The target is the putative quinol monooxygenase YgiN from Gammaproteobacteria.

Target sequence: MLWVIATITTAPGHDKDVLNALLDIAPTVRQEAGCQLYQPSQDHPEGPTAYAPPRPDTVTVIEAWDSRQALDDHMATPHMTRFSEATSEWVTHAEIRLIDPVDA

Starting nanobody sequence: QVQLVESGGGMVQPGGSLRLSCAASGFTLGRYAMSWVRRAPGKGPEWVSYINNIWGYPLYADSVKGRFTISRDNAKNTLYLQMNSLKPEDTALYYCARGSGNSREADYWGQGTQVTVSS

Structure prediction before any mutation:
């Protein structure tokens, strides 16, 4: 199981456009081989402390994949390529972090 | 007008290295996913590598993993393929493509640059 946190920072006010584009492809992504979770998300408006206030113009995708190969296959799909090209004007920064769950 | 022009091919001995370049014009390269595709003699096109425009996430065919590196320089509007530890099986015409090279989403292709690996 490979966890993924993708963070997309947008031009002002364009987080909604990117979020909508992600929501449009999410059903297709969830049908991909090895996809266990694909959840477009945004920061909760009421953060617990000043140390982690909600970030403006930020969209998060919370993902889980069976393997690194499943993630790599996902990243090369036509629908992900179309998403990336359609949203590129709105995206100012993007980061993808791969996370291994640590169990006892 | 969209153009992709590959260069940097040539003849090299097995174990050698080459760096391919793809100069893009008519569009901003950094706004598109980009691919390298190769065509060996008598074979159909084979996807080699891909780089995503937003995350810069590189992907490689199994046959080239660990030996080839895709990169781009957005200031020069240029895509690169660094090829190390070259094998005779890597002999092919190498194309730069805009989008995924093994899907209908690739819409523009260059003319290709020849790479020949021979002893």
């Amino acid at each position: 199981m490979l966890w993924v946190i993708a963070t997309i920072t947008t031009a002002p006010g364009h987080d909604k456009d990117v979020l909508n584009a992600l929501l449009d492809i999410a059903p297709t992504v969830r049908q991909e081989a090895g996809c266990q979770l694909y959840q477009p998300s945004q920061d909760h408006p009421e953060g617990p402390t000043a140390y982690a206030p909600p970030r403006p113009d930020t969209v998060t995708v919370i993902e889980a994949w069976d393997s690194r190969q499943a993630l790599d296959d996902h990243m090369a799909t036509p629908h992900m390529t179309r998403f990336s090209e359609a949203t590129s004007e709105w995206v100012t920064h993007a980061e993808i972090r791969l996370i291994d769950p640590v169990d006892a | 007008q969209v153009q992709l022009v590959e260069s940097g091919g040539g003849m090299v001995q097995p174990g050698g290295s080459l760096r391919l370049s793809c100069a893009a014009s008519g569009f901003t390269l950094g706004r598109y996913a980009m691919s390298w595709v190769r065509r060996a003699p008598g074979k159909g096109p084979e996807w080699v590598s891909y780089i995503n425009n937003i995350w810069g996430y590189p992907l490689y065919a199994d046959s080239v993993k660990g030996r080839f590196t895709i990169s781009r320089d957005n200031a020069k509007n240029t895509l690169y393929l660094q090829m190390n530890s070259l094998k005779p099986e890597d002999t092919a015409l190498y194309y730069c493509a805009r989008g995924s090279g093994n899907s209908r989403e690739a819409d523009y292709w260059g003319q290709g640059t020849q790479v020949t690996v021979s002893s």

All structures here are predicted, and every binding outcome is computed from them rather than measured.

## Variant 1

Q: Binder Tyr57 hydrogen-bonds to target Arg68 and Asp72 and rests against Leu71, Met75 and Ile96. What does Tyr57 to Asn do?

A: The variant scores far below the starting design, which remains the baseline. No reliable binding arrangement emerges, probably because Asn is too short and polar to replace the ring.

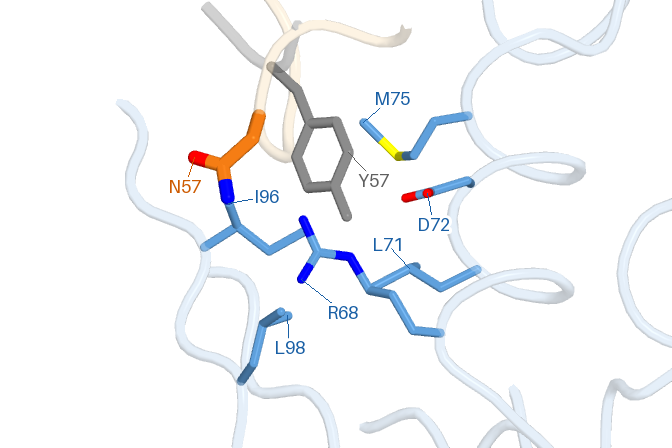
Tyr57 (gray) to Asn (orange), overlaid on the earlier pose, with target Arg68, Asp72 and Met75 in blue. Only one of the repeated predictions is pictured each time, with dashes for its possible hydrogen bonds; the discussion ignores those that don't recur across predictions.

## Variant 2

Q: Binder Trp55 contacts target Ile8, Met75, Met80, Phe83 and Ala94 through Ile96, while binder Leu59 touches target Asp72, Met75 and Ala76. How do Trp55 to Tyr and Leu59 to Tyr fare together?

A: Predicted binding is far weaker, and the nanobody's placement is uncertain. Either substitution could be responsible.

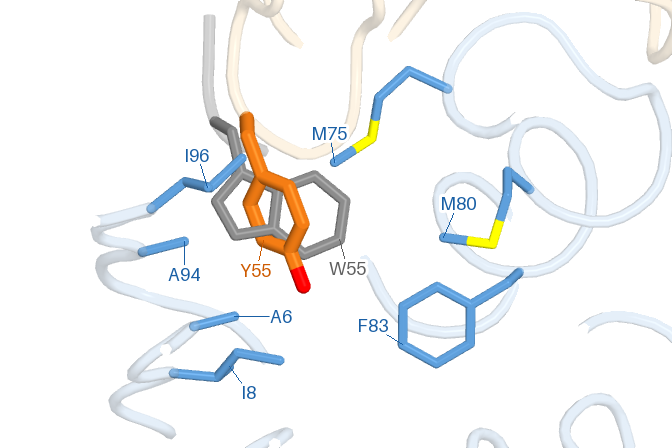
Trp55 to Tyr, with target Ile8, Met75, Phe83 and Ile96.

## Variant 3

Q: Binder Trp55 occupies that largely nonpolar patch between the target's helices and strands. What about Trp55 to Met?

A: It scores far below the baseline, with no dependable pose. Being nonpolar seems insufficient here, and a flat, rigid ring may matter.

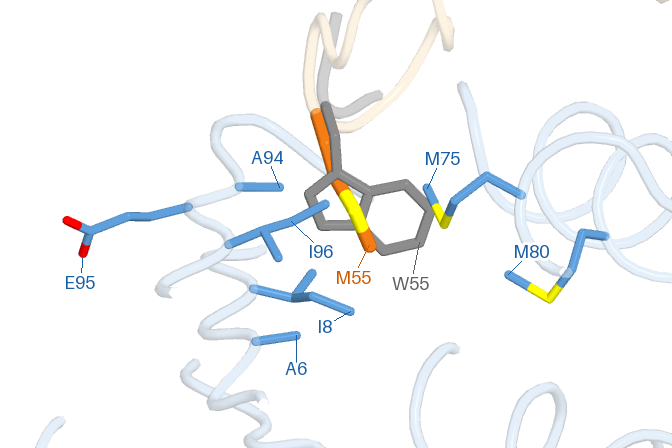
Trp55 to Met, with target Ile8, Met75 and Ile96.

## Variant 4

Q: Binder Tyr32 lies against target Glu85. What follows from Tyr32 to Lys?

A: The variant scores level with the baseline and is not kept. Lys still touches Glu85, but binder Tyr50 loses its hydrogen bond to target Met75, and binder Glu105 its salt bridge to target Arg82.

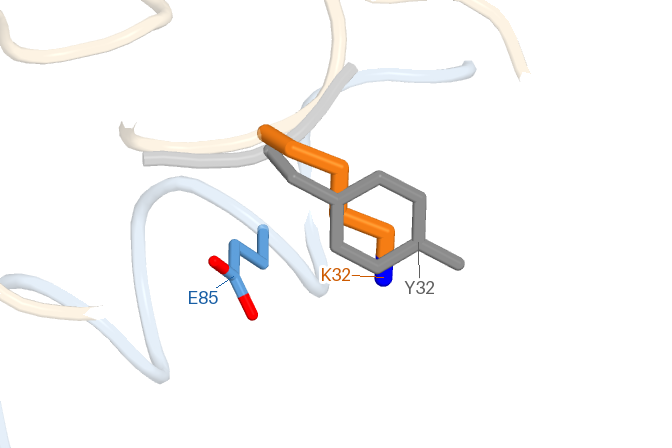
Tyr32 to Lys, with target Glu85.

## Variant 5

Q: Binder Ile54 touches target Ser84 and Val91, and binder Tyr57 bonds to target Arg68 and Asp72. What happens with Ile54 to Leu plus Tyr57 to Phe?

A: The pair is predicted to bind far more weakly, without a trustworthy pose. Losing the hydrogen-bonding hydroxyl is a plausible cause, though this variant cannot separate the substitutions.

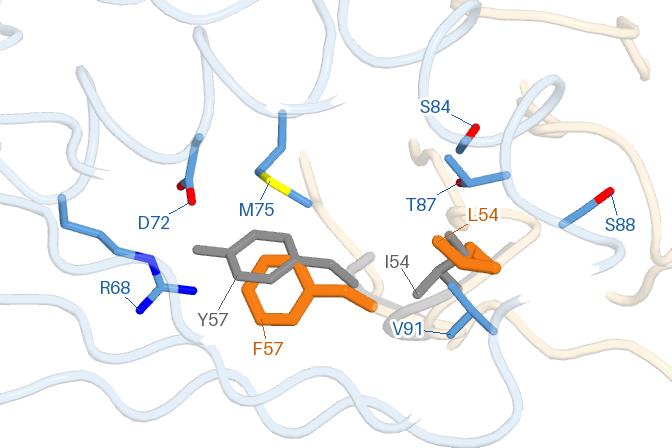
Tyr57 to Phe and Ile54 to Leu, with target Arg68, Asp72, Ser84 and Val91.

## Variant 6

Q: Binder Leu59 covers Asp72, Met75 and Ala76 on a target helix. How does Leu59 to Asn compare?

A: It falls far below the baseline and cannot be placed confidently. Asn is similar in size but polar, suggesting that this surface favors nonpolar cover.

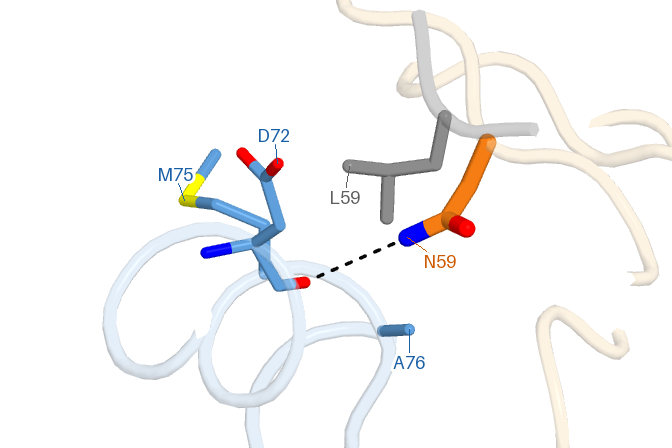
Leu59 to Asn, with target Asp72, Met75 and Ala76.

## Variant 7

Q: Binder Tyr32 meets target Glu85, and binder Trp55 fills the patch around target Ile8. What do Tyr32 to Arg and Trp55 to Phe do?

A: This variant scores above the baseline and replaces it. Arg forms a salt bridge with Glu85. Phe keeps the strand contacts and adds target Ala6, while leaving Met75, Met80 and Phe83. Charge pairing, the smaller ring's fit, or both may account for the gain.

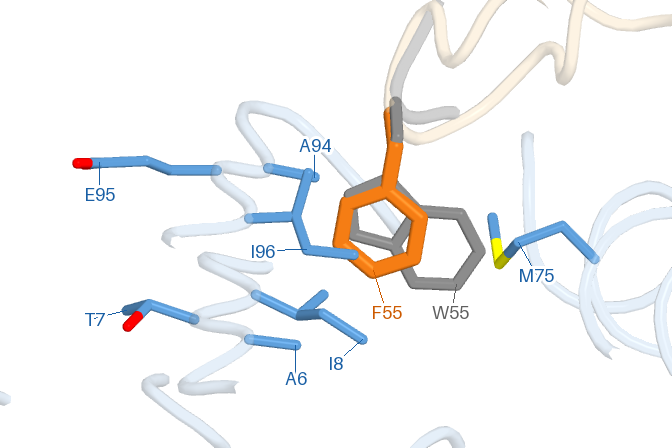
Trp55 to Phe, with target Ala6, Ile8, Ala94 and Ile96.

## Variant 8

Q: Binder Arg32 pairs with target Glu85, and binder Ile54 rests on target Ser84 and Val91. What about Arg32 to Asn with Ile54 to Ser?

A: Much weaker binding is predicted. Asn loses steady target contact, Ser hydrogen-bonds to the Val91 backbone, and the nanobody shifts. The new bond apparently cannot make up for shortening both side chains.

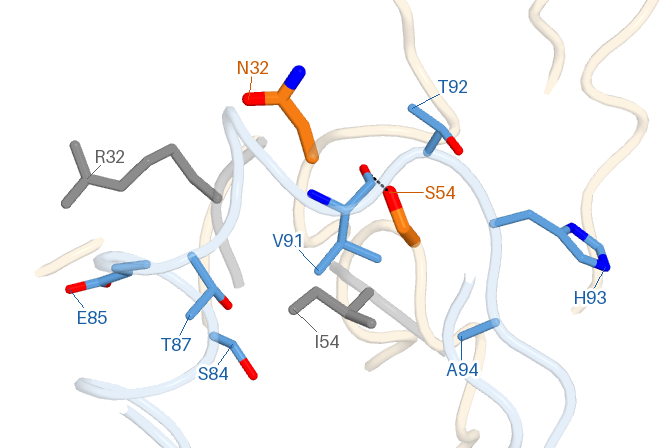
Ile54 to Ser and Arg32 to Asn, with target Ser84, Glu85 and Val91.

## Variant 9

Q: Binder Ile54 contacts target Ser84 and Val91, while binder Ser100 grazes target Thr81. How do Ile54 to Glu and Ser100 to Arg fare?

A: Together they score far below the baseline. Glu retains Val91, Arg finds no steady partner, and the pose moves, costing binder Arg31 and Arg32 packing contacts. A charge beside nonpolar Val91 may be unfavorable, but neither substitution is isolated.

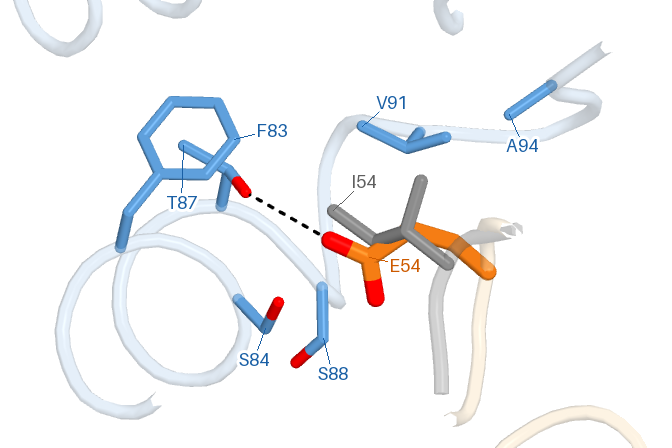
Ile54 to Glu, with target Phe83, Ser84 and Val91.

## Variant 10

Q: Binder Phe55 sits on the target strands around Ile8 and Ile96, and binder Leu59 on the helix around target Met75. What results from Phe55 to His plus Leu59 to Asn?

A: Predicted binding is much weaker, with no convincing pose. Asn59 alone was already damaging, so this says little about His.

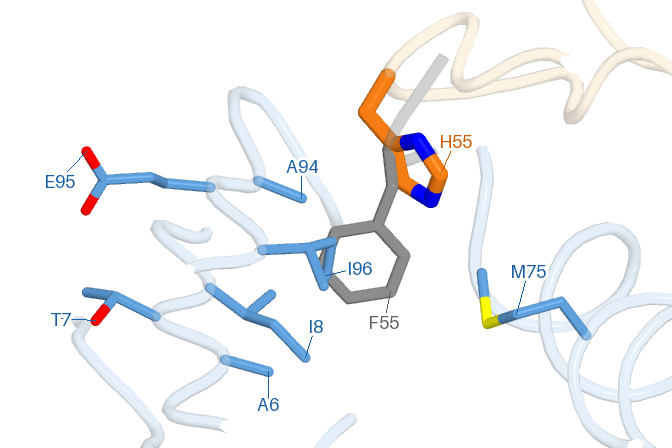
Phe55 to His, with target Ala6, Ile8 and Ile96.

## Variant 11

Q: Binder Arg32 bridges to target Glu85, and binder Ile54 touches target Ser84 and Val91. What do Arg32 to Lys and Ile54 to Leu do?

A: The variant scores about the same, so the baseline stays. Lys only brushes Glu85, while Leu reaches target Phe83, Val91 and Ala94. The salt bridge appears dispensable in this combination.

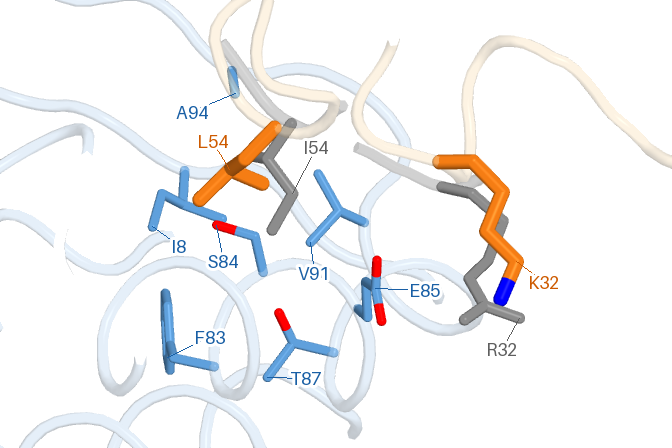
Ile54 to Leu and Arg32 to Lys, with target Phe83, Glu85 and Val91.

## Variant 12

Q: With binder Ile54 against target Ser84 and Val91, what does Ile54 to Leu do alone?

A: Predicted binding is essentially unchanged, and Ile stays. Leu contacts target Phe83, Val91 and Ala94, perhaps offsetting binder Asn52's lost contacts with target Met75 and Ser84. This points to Tyr57 to Phe as the problem in variant 5, although that baseline differed.

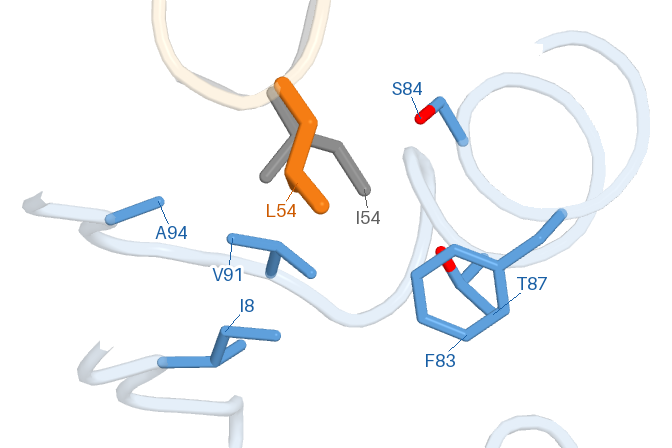
Ile54 to Leu, with target Phe83, Val91 and Ala94.

## Variant 13

Q: Binder Gly30 has no steady partner, and binder Ser100 skims target Thr81. What happens with Gly30 to Arg and Ser100 to Asn?

A: The pair is predicted to bind more tightly and becomes the baseline. Arg lies against target Val91 and hydrogen-bonds to its backbone. Asn grazes target Glu85, which gains a bond from binder Gly101's backbone. Either substitution may help by extending the interface.

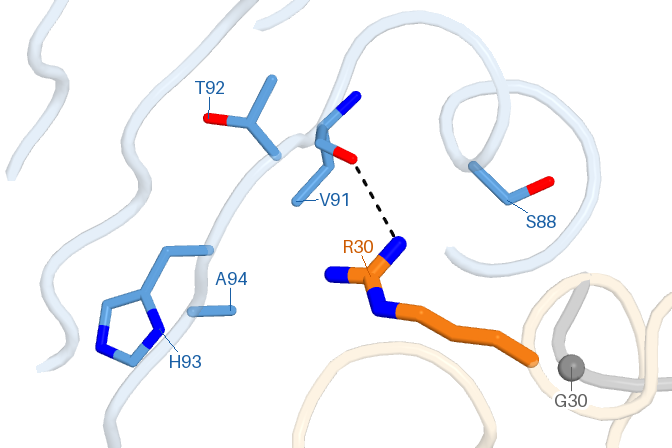
Gly30 to Arg, with target Ser88, Val91 and Thr92.

## Variant 14

Q: Binder Ala33 lightly touches target Glu85, and binder Ile54 contacts target Ser84, Ser88 and Val91. What about Ala33 to Lys with Ile54 to Leu?

A: The result is far below the baseline. Leu packs as before, Lys just reaches target Thr81 and Glu85, and binder Ser103 loses its bond to target Ala76. Since Leu was tolerated earlier, the long Lys is the likelier cause, possibly through crowding.

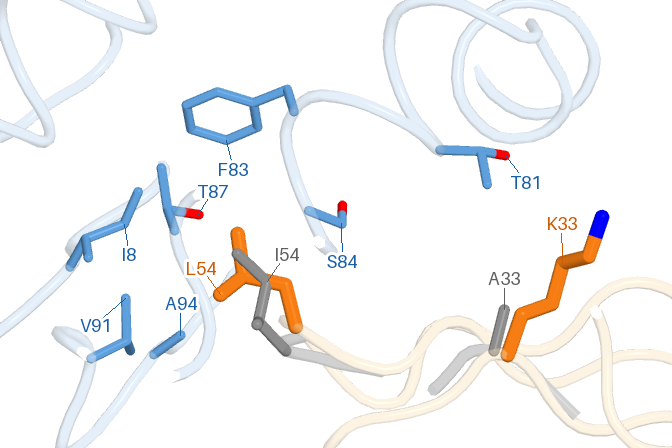
Ile54 to Leu and Ala33 to Lys, with target Thr81, Phe83 and Val91.

## Variant 15

Q: Binder Arg31 touches target Ser88 and forms a salt bridge with Glu89. How does Arg31 to His compare?

A: It roughly ties with the baseline and is not adopted. His touches both residues and hydrogen-bonds to Ser88, which may compensate for the lost bridge.

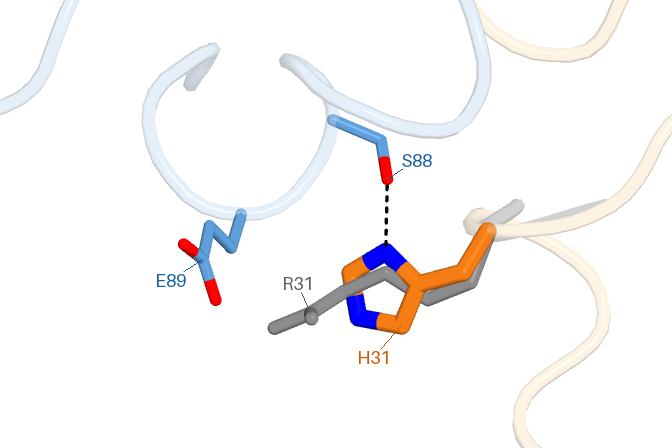
Arg31 to His, with target Ser88 and Glu89.

## Variant 16

Q: Binder Phe55 now contacts target Ala6, Ile8, Met75 and Ala94 through Ile96. What does Phe55 to His do alone?

A: It is predicted to bind far more weakly. His keeps target Met75, Ala94 and Ile96 but loses Ala6, Ile8 and Glu95. A smaller, polar ring probably suits this greasy patch poorly.

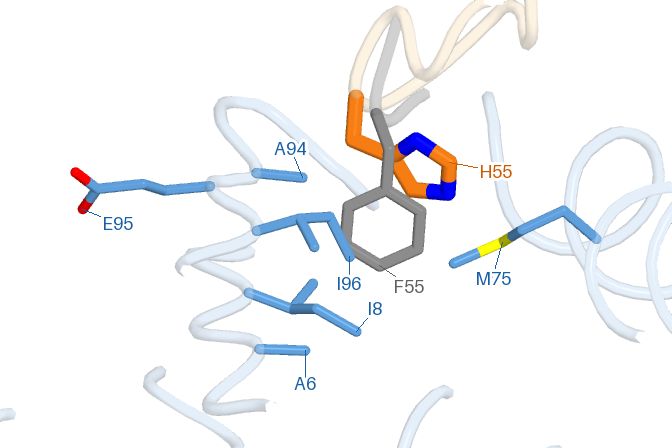
Phe55 to His, with target Ala6, Ile8, Met75 and Ile96.

## Variant 17

Q: Binder Asn52 touches target Met75 and hydrogen-bonds to Ser84. What follows from Asn52 to Asp?

A: The variant scores above the baseline and takes its place. Asp only brushes those residues, and binder Phe55 loses target Met75, while binder Gly101 gains a backbone-to-backbone bond with target Arg82. These contacts do not clearly explain the gain.

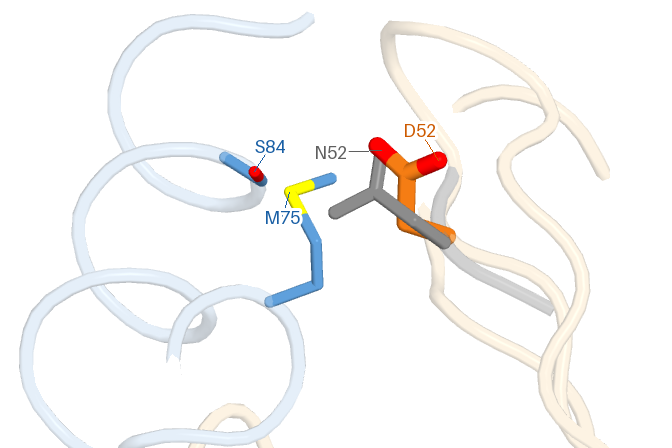
Asn52 to Asp, with target Met75 and Ser84.

## Variant 18

Q: Binder Arg31 rests on target Ser88 and Glu89, and binder Arg32 pairs with target Glu85. How do Arg31 to His and Arg32 to Thr fare?

A: They score below the baseline. His bonds to Ser88, Thr scarcely reaches Glu85, and binder Gly101 loses its bonds to target Thr81 and Arg82. His was tolerated earlier, so the short Thr is the likelier cause.

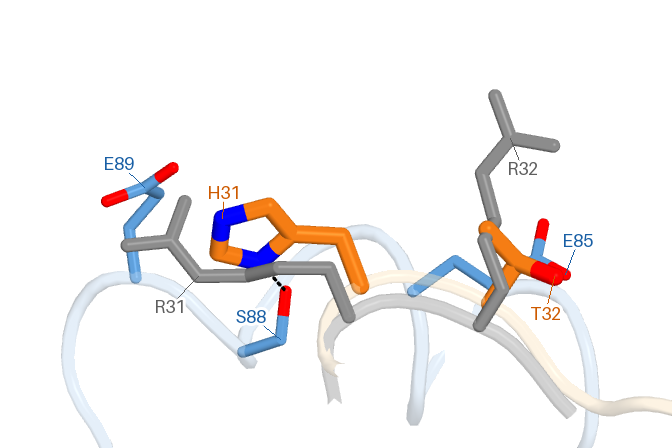
Arg31 to His and Arg32 to Thr, with target Glu85, Ser88 and Glu89.

## Variant 19

Q: Binder Asn53 bonds to target Ser84's backbone, and binder Asn102 grazes target Pro78, Thr81 and Arg82. What do Asn53 to Asp and Asn102 to Arg do?

A: Far weaker binding is predicted. Asp bonds to target Ser84 and Ser88, and Arg skims Pro78 and Arg82, but binder Arg31, Arg32 and Gly101 lose contacts. Repulsion could contribute at either site, with Asp near target Glu85 and Arg near target Arg82.

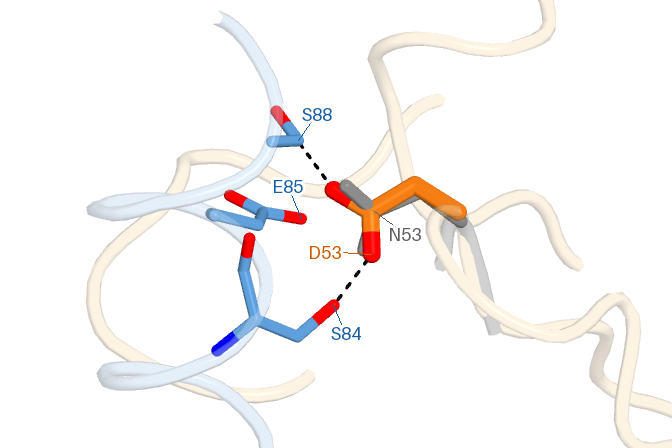
Asn53 to Asp, with target Ser84, Glu85 and Ser88.

## What the predictions favor

The best design is variant 17, which scores far above the start and has a confidently predicted interface. It carries Gly30 to Arg, Tyr32 to Arg, Asn52 to Asp, Trp55 to Phe and Ser100 to Asn.

Final sequence: QVQLVESGGGMVQPGGSLRLSCAASGFTLRRRAMSWVRRAPGKGPEWVSYIDNIFGYPLYADSVKGRFTISRDNAKNTLYLQMNSLKPEDTALYYCARGNGNSREADYWGQGTQVTVSS

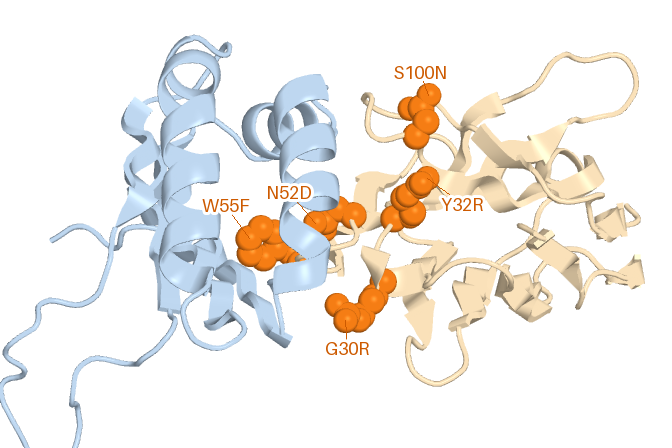
The final complex, with the target pale blue, the binder pale orange and the substituted side chains as orange spheres.

The predictions favor a largely nonpolar core in the binder's CDR2 loop. It has Phe55 on the target strands, Ile or Leu at position 54 beside target Val91, and Leu59 against the helix at target Asp72. Binder Tyr57 supplies both a ring for packing and a hydroxyl for target Arg68 and Asp72. At binder position 52, Asp is preferred to Asn.

Around this core, the favored design has binder Arg30 reaching the backbone of target Ser88 and Val91, and a long side chain at binder position 32, such as Arg, facing target Glu85. Binder position 31 accepts Arg or His, while binder Gly101 and Ser103 add hydrogen bonds around target Thr81.

The predictions disfavor Met or His at binder position 55 and Asn at 57 or 59. Less certainly, because the evidence comes from paired substitutions, they also argue against Phe at 57, Ser or Glu at 54, short side chains at 32, Lys at 33, and Asp53 combined with Arg102.